# Antibody substitutions at a loop and helix site on a Legionella ATPase

A binder to this site on the soluble P-type ATPase from Legionella faces a mixed surface. Nonpolar side chains lie among acidic ones, and an exposed loop presents backbone groups that need hydrogen-bond partners once water is displaced.

Target sequence, possibly one domain of the protein: MGHSMIKVNIPGFTDLTIHDVILDYNGTLAVDGLLITGVASELIELSKKVTIHVVTGDSLGTAKSELQGIPCNVLIVPPMEQGLAKQNYLQKLNAKETVSIGNGRNDQQVMKDSAVGILILGKEGTAVEALNAADIVVSNIFDAINLLQHPNRLLSTLRS

Starting antibody Fv: VH: QITLKESGPTLVKPTQTLTLTCTFSGFSLDDYRVSVSWIRQPPGKALEWLASIYYDDYKRNNPSLKSRLTVTKDTSKNQVVLTMTNMDPVDTATYYCARMYYDPSGREFSFVWGQGTLVTVSS VL: DIQMTQSPSSLSTSVGDRVTITCRASQGISYDLAWYQQKPGKAPKLLIYAADKLESGVASRFSGSGSGTDFTFTISSLQPEDVATYFCQQYFTELLTFGQGTKLEIK

Predicted complex (target, then binder):
């Protein structure tokens, strides 16, 4: 790999060095356990710059089999405790160098504690609390990944 | 100009292994937006996706057939190879390879088919 | 997997008539829906992608609409060369699935 991190200096926001990305699986990368077309390729490209972590409550191993061949760490957690599990996992990483990307309620605390929290809006709507937890809101996973792949876009979005 | 051509046996006996080669030109599998898919169509029936192979080492097989399918690529030869084990008469179909292009940023999609090859499975 | 259900399964109509074919997905697929034409003994030909975008070189009498789960394919004025089977296909997930097809014939 040519790079081991993503770096950006953001006036009015914390300077960012990103080593890790935490993602949810269903509703973020997949629908009913099946990867969204184009996600695998984008994750493979992103993994050349950062370490990717997928934290999910899919105890049946569907996420693991679907992500086979993609360079990422998969953590299966109890479905009823996903938010706490994601937060605990973030504490094992450097939170100040981690971006979290998610689509909802289970992601609120991890988004608040991460260097950057990116919320993907679902069609079913989103509670105001989820919106308040995020630093950035995008409409799909590809826009979220694109922000990380193009740091000037991230700079423009977060600049105060 | 993108072209794909399927080659291999047209008659296979039950229990044998089918090996089909897709030889293509006009694109590269080094492009992360590009994949090659194998799709079959039994006579008079719907199309069924079998497998896809992507940039790098990523690949996917249809879950209903996954233990029977192996897909590999040789980018230096512009070839993708499908291997399907334990052939049965119900597997008689026209087999196509196709190049898929997908770029979600502009909602761009393209799907270019080979001419197809009929494979008959009979005693 | 995402099941694609087409209606009708066959259709017989006259040259110059408007033809409408529908496709329903078992779950939301956004706009990731393609329409194909297939003539006997030939590979499918892409007509419409992203639900409503016309593929290059395809005649303007073909069109598509819809999003989510309900999609429509239209031929505004049927021509003799349009006799074929038409398929929808979702590409929202990597497990690509196809409609069962609509056989279009001329009376």
């Amino acid at each position: 790999m040519g790079h081991s991190m993503i770096k950006v200096n953001i006036p009015g926001f914390t300077d960012l060095t990103i080593h890790d990305v935490i993602l949810d699986y269903n509703g973020t990368l997949a629908v009913d356990g099946l990867l969204i077309t184009g996600v695998a390729s984008e994750l493979i490209e992103l993994s050349k710059k950062v370490t990717i972590h997928v934290v999910t409550g899919d105890s049946l191993g569907t996420a693991k089999s679907e992500l086979q061949g993609i360079p990422c760490n998969v953590l299966i957690v109890p479905p009823m405790e996903q938010g706490l599990a994601k937060q605990n996992y973030l504490q094992k990483l450097n939170a100040k160098e981690t971006v979290s990307i998610g689509n909802g309620r289970n992601d609120q605390q991890v988004m608040k504690d991460s260097a950057v929290g990116i919320l993907i809006l679902g069609k079913e709507g989103t509670a105001v609390e989820a919106l308040n937890a995020a630093d950035i809101v995008v409409s799909n996973i590809f826009d979220a990944i694109n922000l990380l792949q193009h740091p000037n876009r991230l700079l423009s979005t977060l600049r105060s | 100009q993108i072209t794909l051509k399927e080659s291999g046996p047209t008659l296979v006996k039950p229990t044998q292994t089918l090996t089909l080669t897709c030889t293509f030109s006009g694109f590269s599998l080094d492009d992360y937006r590009v994949s090659v898919s194998w799709i079959r169509q039994p006579p008079g029936k719907a199309l069924e996706w079998l497998a896809s192979i992507y940039y790098d080492d990523y690949k996917r097989n249809n879950p209903s057939l996954k233990s029977r399918l192996t897909v590999t690529k040789d980018t230096s030869k512009n070839q993708v190879v499908l291997t399907m084990t334990n052939m049965d008469p119900v597997d008689t179909a026209t087999y196509y390879c196709a190049r898929m292009y997908y770029d979600p940023s502009g909602r761009e999609f393209s799907f270019v088919w080979g001419q197809g090859t009929l494979v008959t499975v009979s005693s | 997997d995402i099941q694609m259900t087409q209606s009708p399964s066959s259709l017989s109509t006259s040259v110059g008539d408007r033809v409408t074919i529908t496709c329903r997905a078992s779950q939301g697929i956004s706009y990731d829906l393609a329409w194909y034409q297939q003539k006997p003994g030939k590979a499918p030909k892409l007509l419409i992608y992203a639900a409503d975008k016309l593929e290059s070189g395809v005649a303007s009498r073909f069109s598509g609409s819809g999003s989510g789960t309900d999609f429509t394919f239209t031929i505004s004025s049927l021509q003799p060369e349009d006799v074929a089977t038409y398929f929808c296909q979702q590409y929202f997930t990597e497990l690509l699935t196809f409609g069962q097809g609509t056989k279009l014939e001329i009376k």

All structures and binding outcomes here are computed, and none comes from an assay. Numbering runs sequentially along each chain. H: and L: mark the antibody's heavy and light chains, and unprefixed residues belong to the target. Each mutant is made from and compared with the working design, the best one so far.

## CDR-L3, CDR-H3 and the region around Glu66

L:T93L + L:L95M is predicted to impair binding severely. In the working design, both CDR-L3 residues rest against Leu34, and the L:Thr93 backbone hydrogen-bonds to Thr37. The mutant cannot be placed reliably on the target. Longer side chains may crowd the loop, but neither substitution is tested alone.

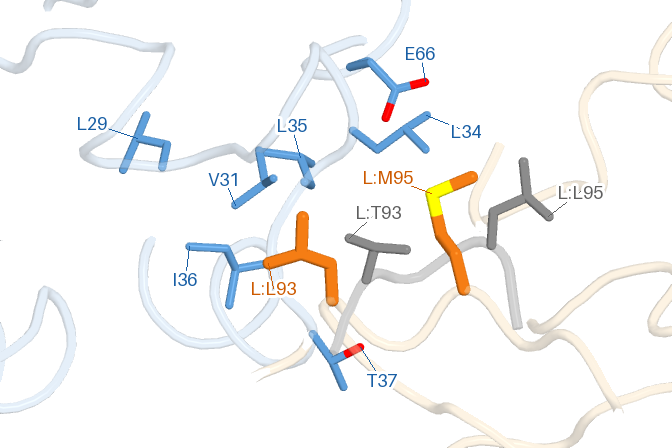
L:T93L + L:L95M is overlaid on the earlier pose near Leu34, Leu35 and Thr37, with old side chains gray, new ones orange and target residues blue. In every panel, a dashed line is a polar contact in that particular model; some don't hold up in repeat predictions, and the text doesn't count them.

With H:Y102H, predicted affinity falls sharply. H:Tyr102 in CDR-H3 lies over Thr37 and Gly38, whereas the histidine mutant has no dependable binding geometry. A smaller, more polar ring probably covers this stretch less well.

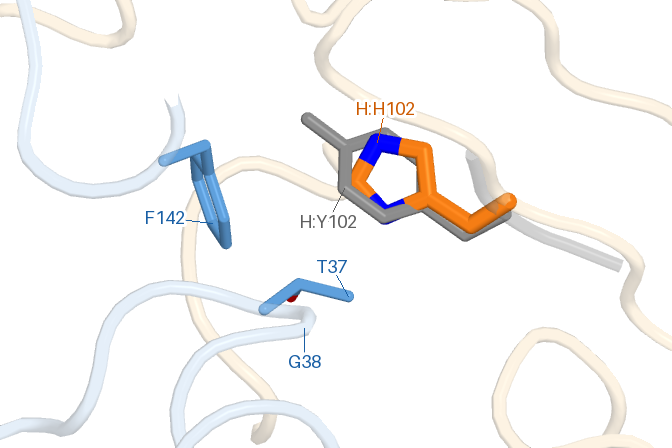
H:Y102H is shown with Thr37, Gly38 and Phe142.

H:R60N + L:E94F is predicted to diminish binding. H:Arg60 in CDR-H2 forms a salt bridge with Glu66, which neutral asparagine cannot do. L:Glu94 touches Leu35 and bonds through its backbone to Leu35 and Thr37, although its charge sits near that of Glu66. Any relief of that repulsion seems outweighed, but the mutant's pose is uncertain and the two effects cannot be separated.

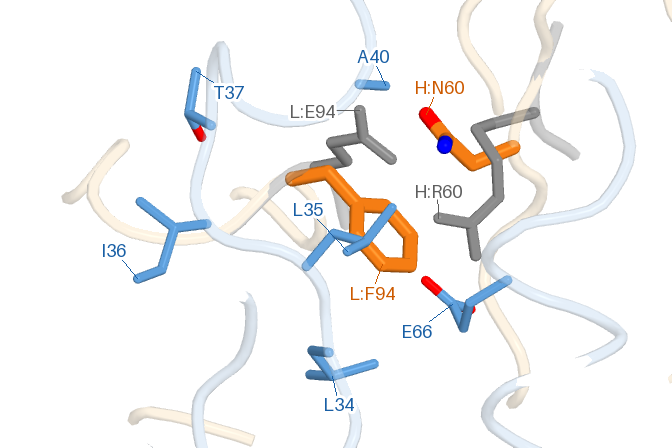
H:R60N + L:E94F is shown with Leu35, Thr37 and Glu66.

Computed binding goes down steeply for H:Y102G + L:Y91F, and no trustworthy pose emerges. Glycine removes the ring covering Thr37 and Gly38 and may loosen CDR-H3. L:Tyr91 bonds to Thr37 through its backbone, which phenylalanine could in principle still do. The histidine result casts suspicion on H:102 without clearing L:91.

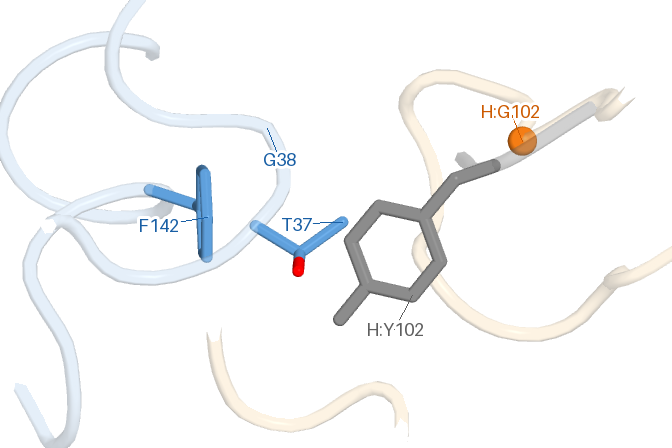
H:Y102G is overlaid on the earlier pose beside Thr37, Gly38 and Phe142.

L:F92Y is predicted to destabilize the complex greatly. L:Phe92 leans on Val31 while its backbone hydrogen-bonds to Thr37. Tyrosine adds only a hydroxyl, yet leaves the binding mode unresolved. That group may be too bulky or too polar for the space beside Val31.

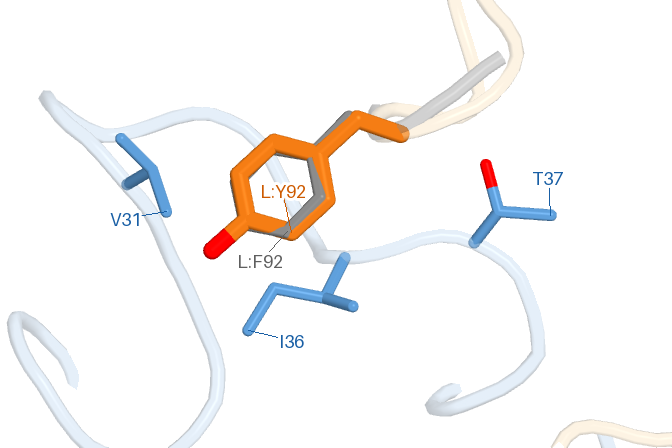
L:F92Y is shown with Val31, Ile36 and Thr37.

For L:F92T, predicted affinity also falls far below that of the working design. No new contacts can be assigned with confidence. Short, polar and branched near the backbone, threonine may fail to cover Val31 or may disturb the bonds to Thr37.

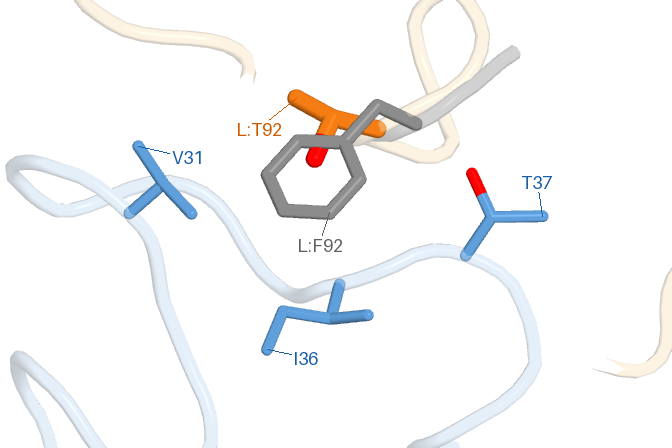
L:F92T appears beside Val31, Ile36 and Thr37.

## CDR-H2 and neighboring CDR-L3

H:R60K is predicted to boost binding strongly. Lysine keeps the salt bridge that arginine makes with Glu66, and it also nestles against that residue and hydrogen-bonds to its backbone. Its compact charged tip plausibly fits where the broad guanidinium group cannot. This mutant becomes the working design.

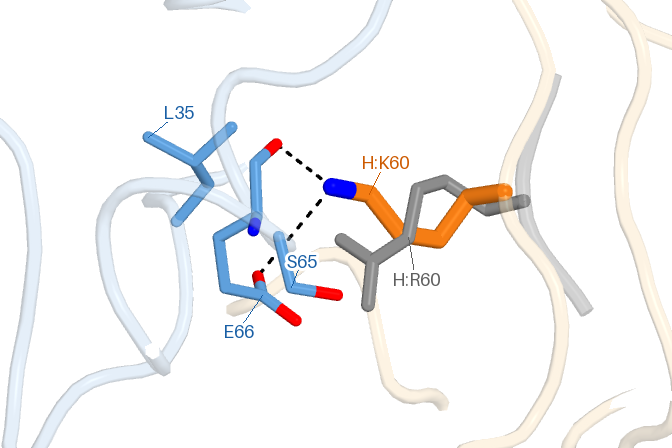
H:R60K is shown with Leu35, Ser65 and Glu66.

With H:Y55E, computed binding goes down by a wide margin. H:Tyr55 lies along Ser41 and Glu45, hydrogen-bonding to Glu45 and to the Ser41 backbone. The mutant has no reliable placement. Glutamate gives up the ring's surface and is likely to be repelled by Glu45.

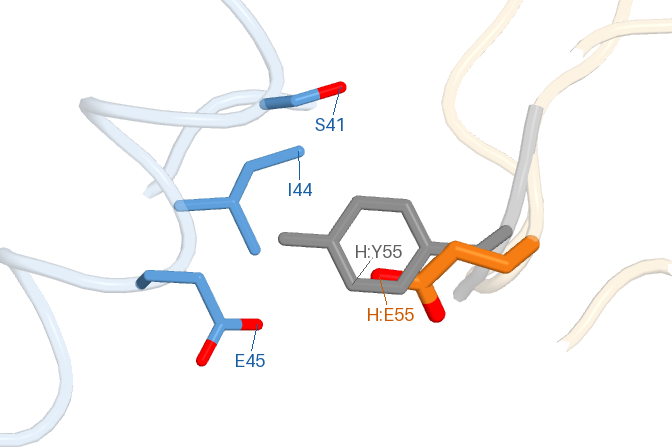
H:Y55E is overlaid on the earlier pose near Ser41, Ile44 and Glu45.

L:T93V + L:E94A is predicted to impair binding heavily. The backbone bonds at both positions survive, and valine reaches Leu35 as well as Leu34, but alanine loses the glutamate's packing against Leu35. Elsewhere, H:Lys60 loses its bond to the Glu66 backbone and L:Leu95 leaves Leu34. New hydrogen bonds from H:Tyr55 to Lys48 and from H:Tyr58 to the Glu66 backbone apparently do not compensate. This mutant alone cannot show which substitution is responsible.

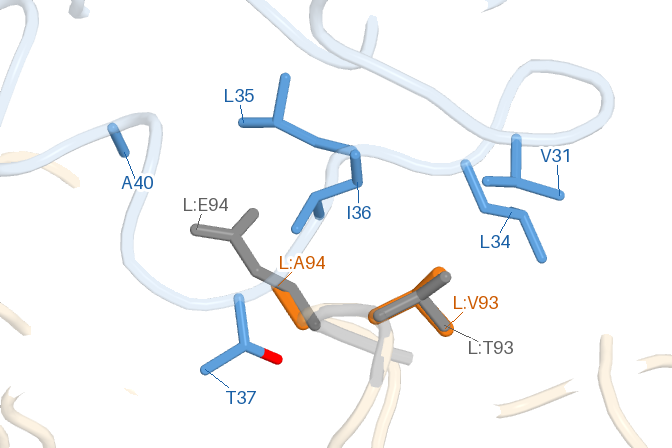
L:T93V + L:E94A is shown with Val31, Leu34, Leu35 and Thr37.

Predicted affinity for H:Y58E falls steeply. H:Tyr58 covers a largely nonpolar patch formed by Ala40, Ile44, Gly69 and Ile70. The mutant's orientation is uncertain, but burying a carboxylate there would probably be costly.

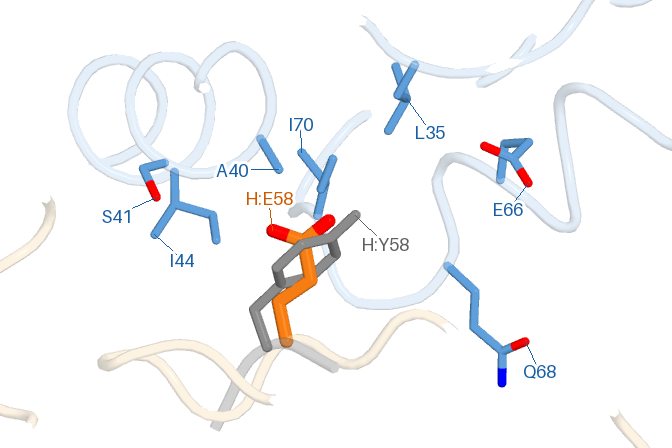
H:Y58E is overlaid on the earlier pose near Ala40, Ile44 and Ile70.

H:Y58G is likewise predicted to diminish binding greatly, with no well-defined complex. Glycine introduces no charge, so the result suggests that the ring's coverage of the patch matters in itself. Added backbone flexibility may also contribute.

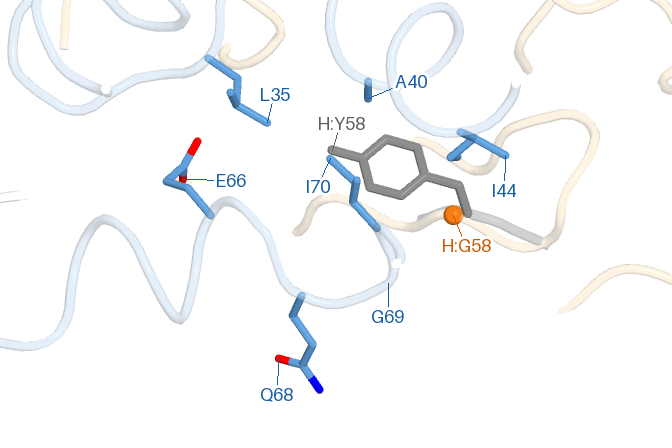
H:Y58G is superimposed on the earlier pose beside Ala40, Ile44, Gly69 and Ile70.

H:Y58H + L:Y91K is predicted to destabilize the complex severely. Histidine offers the nonpolar patch a smaller, more polar ring, while lysine might unsettle the CDR-L3 backbone that bonds to Thr37. Without a credible pose neither can be singled out, although the loss agrees with the other H:58 mutants.

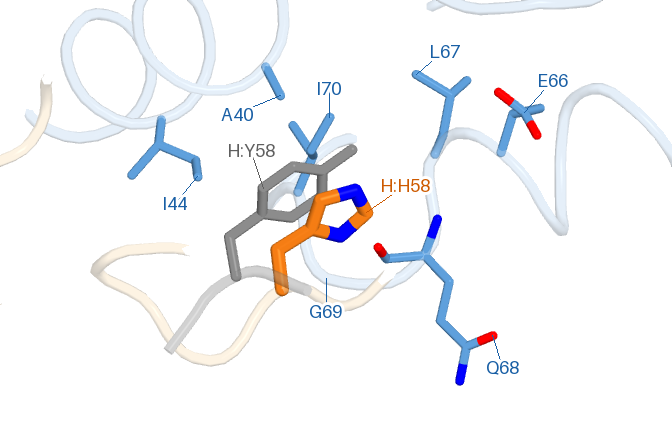
H:Y58H is overlaid on the earlier pose among Ala40, Ile44, Gly69 and Ile70.

## CDR-H1 and the region around Val31

With H:R33G + L:F92L, predicted affinity rises. Leucine preserves phenylalanine's contact with Val31 and the backbone bonds to Thr37, consistent with a preference for nonpolar side chains here. Position H:33 in CDR-H1 has no lasting contact with the target as either arginine or glycine.

Nearby, H:Tyr32 trades its Ser41 contacts for a hydrogen bond to Glu42, H:Asp56 gains one to Ser41, and H:Tyr55 loses its bond to Glu45. L:Gln27 also settles against Asp32. Glycine may let the heavy-chain loops rearrange, but the gain belongs to the pair, and both substitutions are carried forward.

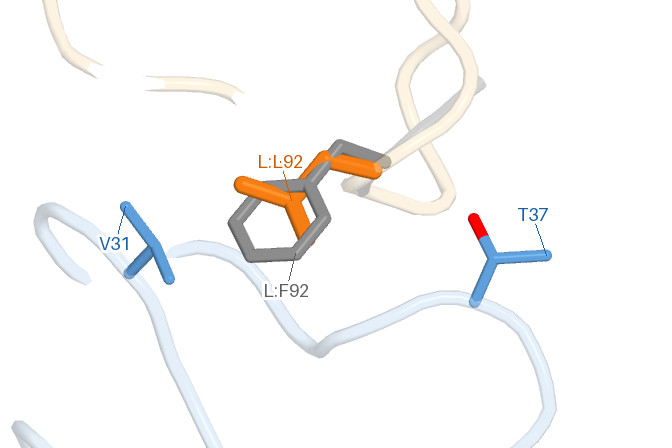
L:F92L is shown with Val31 and Thr37.

L:T93V alone is predicted to improve binding and is retained. Valine keeps the Leu34 contact and the backbone bond to Thr37 while also touching Val31 and Leu35. Exchanging a hydroxyl for a methyl seems to suit this nonpolar cluster without adding leucine's length. The gain comes even though L:Gln27 loses its hydrogen bond to Asp32 and L:Leu95 leaves Leu34. It points to L:E94A as the likely liability in the earlier pair, though the background has since changed.

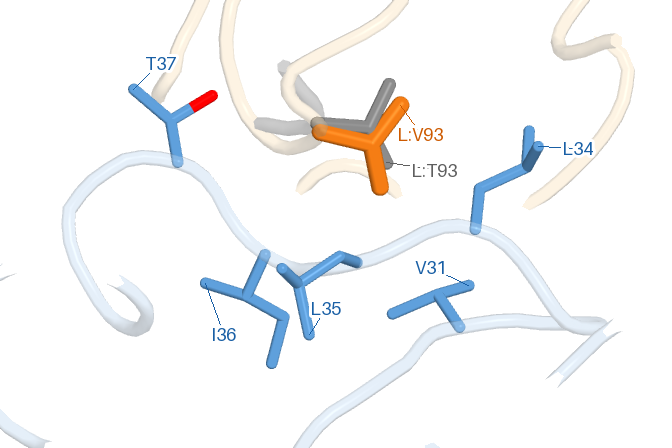
L:T93V is shown with Val31, Leu34, Leu35 and Thr37.

## The interface as a whole

The best design combines H:R33G + H:R60K + L:F92L + L:T93V. Its predicted affinity rises far above that of the start, and its interface is modelled with confidence.

Final sequence: VH: QITLKESGPTLVKPTQTLTLTCTFSGFSLDDYGVSVSWIRQPPGKALEWLASIYYDDYKKNNPSLKSRLTVTKDTSKNQVVLTMTNMDPVDTATYYCARMYYDPSGREFSFVWGQGTLVTVSS VL: DIQMTQSPSSLSTSVGDRVTITCRASQGISYDLAWYQQKPGKAPKLLIYAADKLESGVASRFSGSGSGTDFTFTISSLQPEDVATYFCQQYLVELLTFGQGTKLEIK

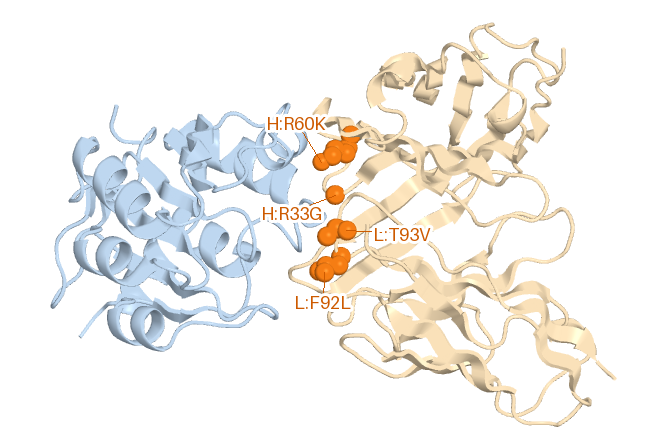
The final complex is shown with the target pale blue, the binder pale orange and side chains that differ from the start as orange spheres.

The predictions favor a CDR-L3 whose backbone, from L:91 to L:94, hydrogen-bonds to Thr37 and Leu35. Toward Val31, Leu34 and Leu35 they favor moderately sized nonpolar side chains: leucine or phenylalanine at L:92 and valine at L:93. L:Glu94 appears worth keeping despite nearby Glu66, perhaps for its contact with Leu35.

On the heavy chain, they favor lysine at H:60 against Glu66, with tyrosines at H:55 by Ser41, at H:58 over Ala40, Ile44 and Ile70, and at H:102 over Thr37. Glycine at H:33 is supported only alongside L:Leu92. The predictions argue against shrinking these tyrosines, placing acidic groups at H:55 or H:58, and putting hydroxyl-bearing side chains at L:92.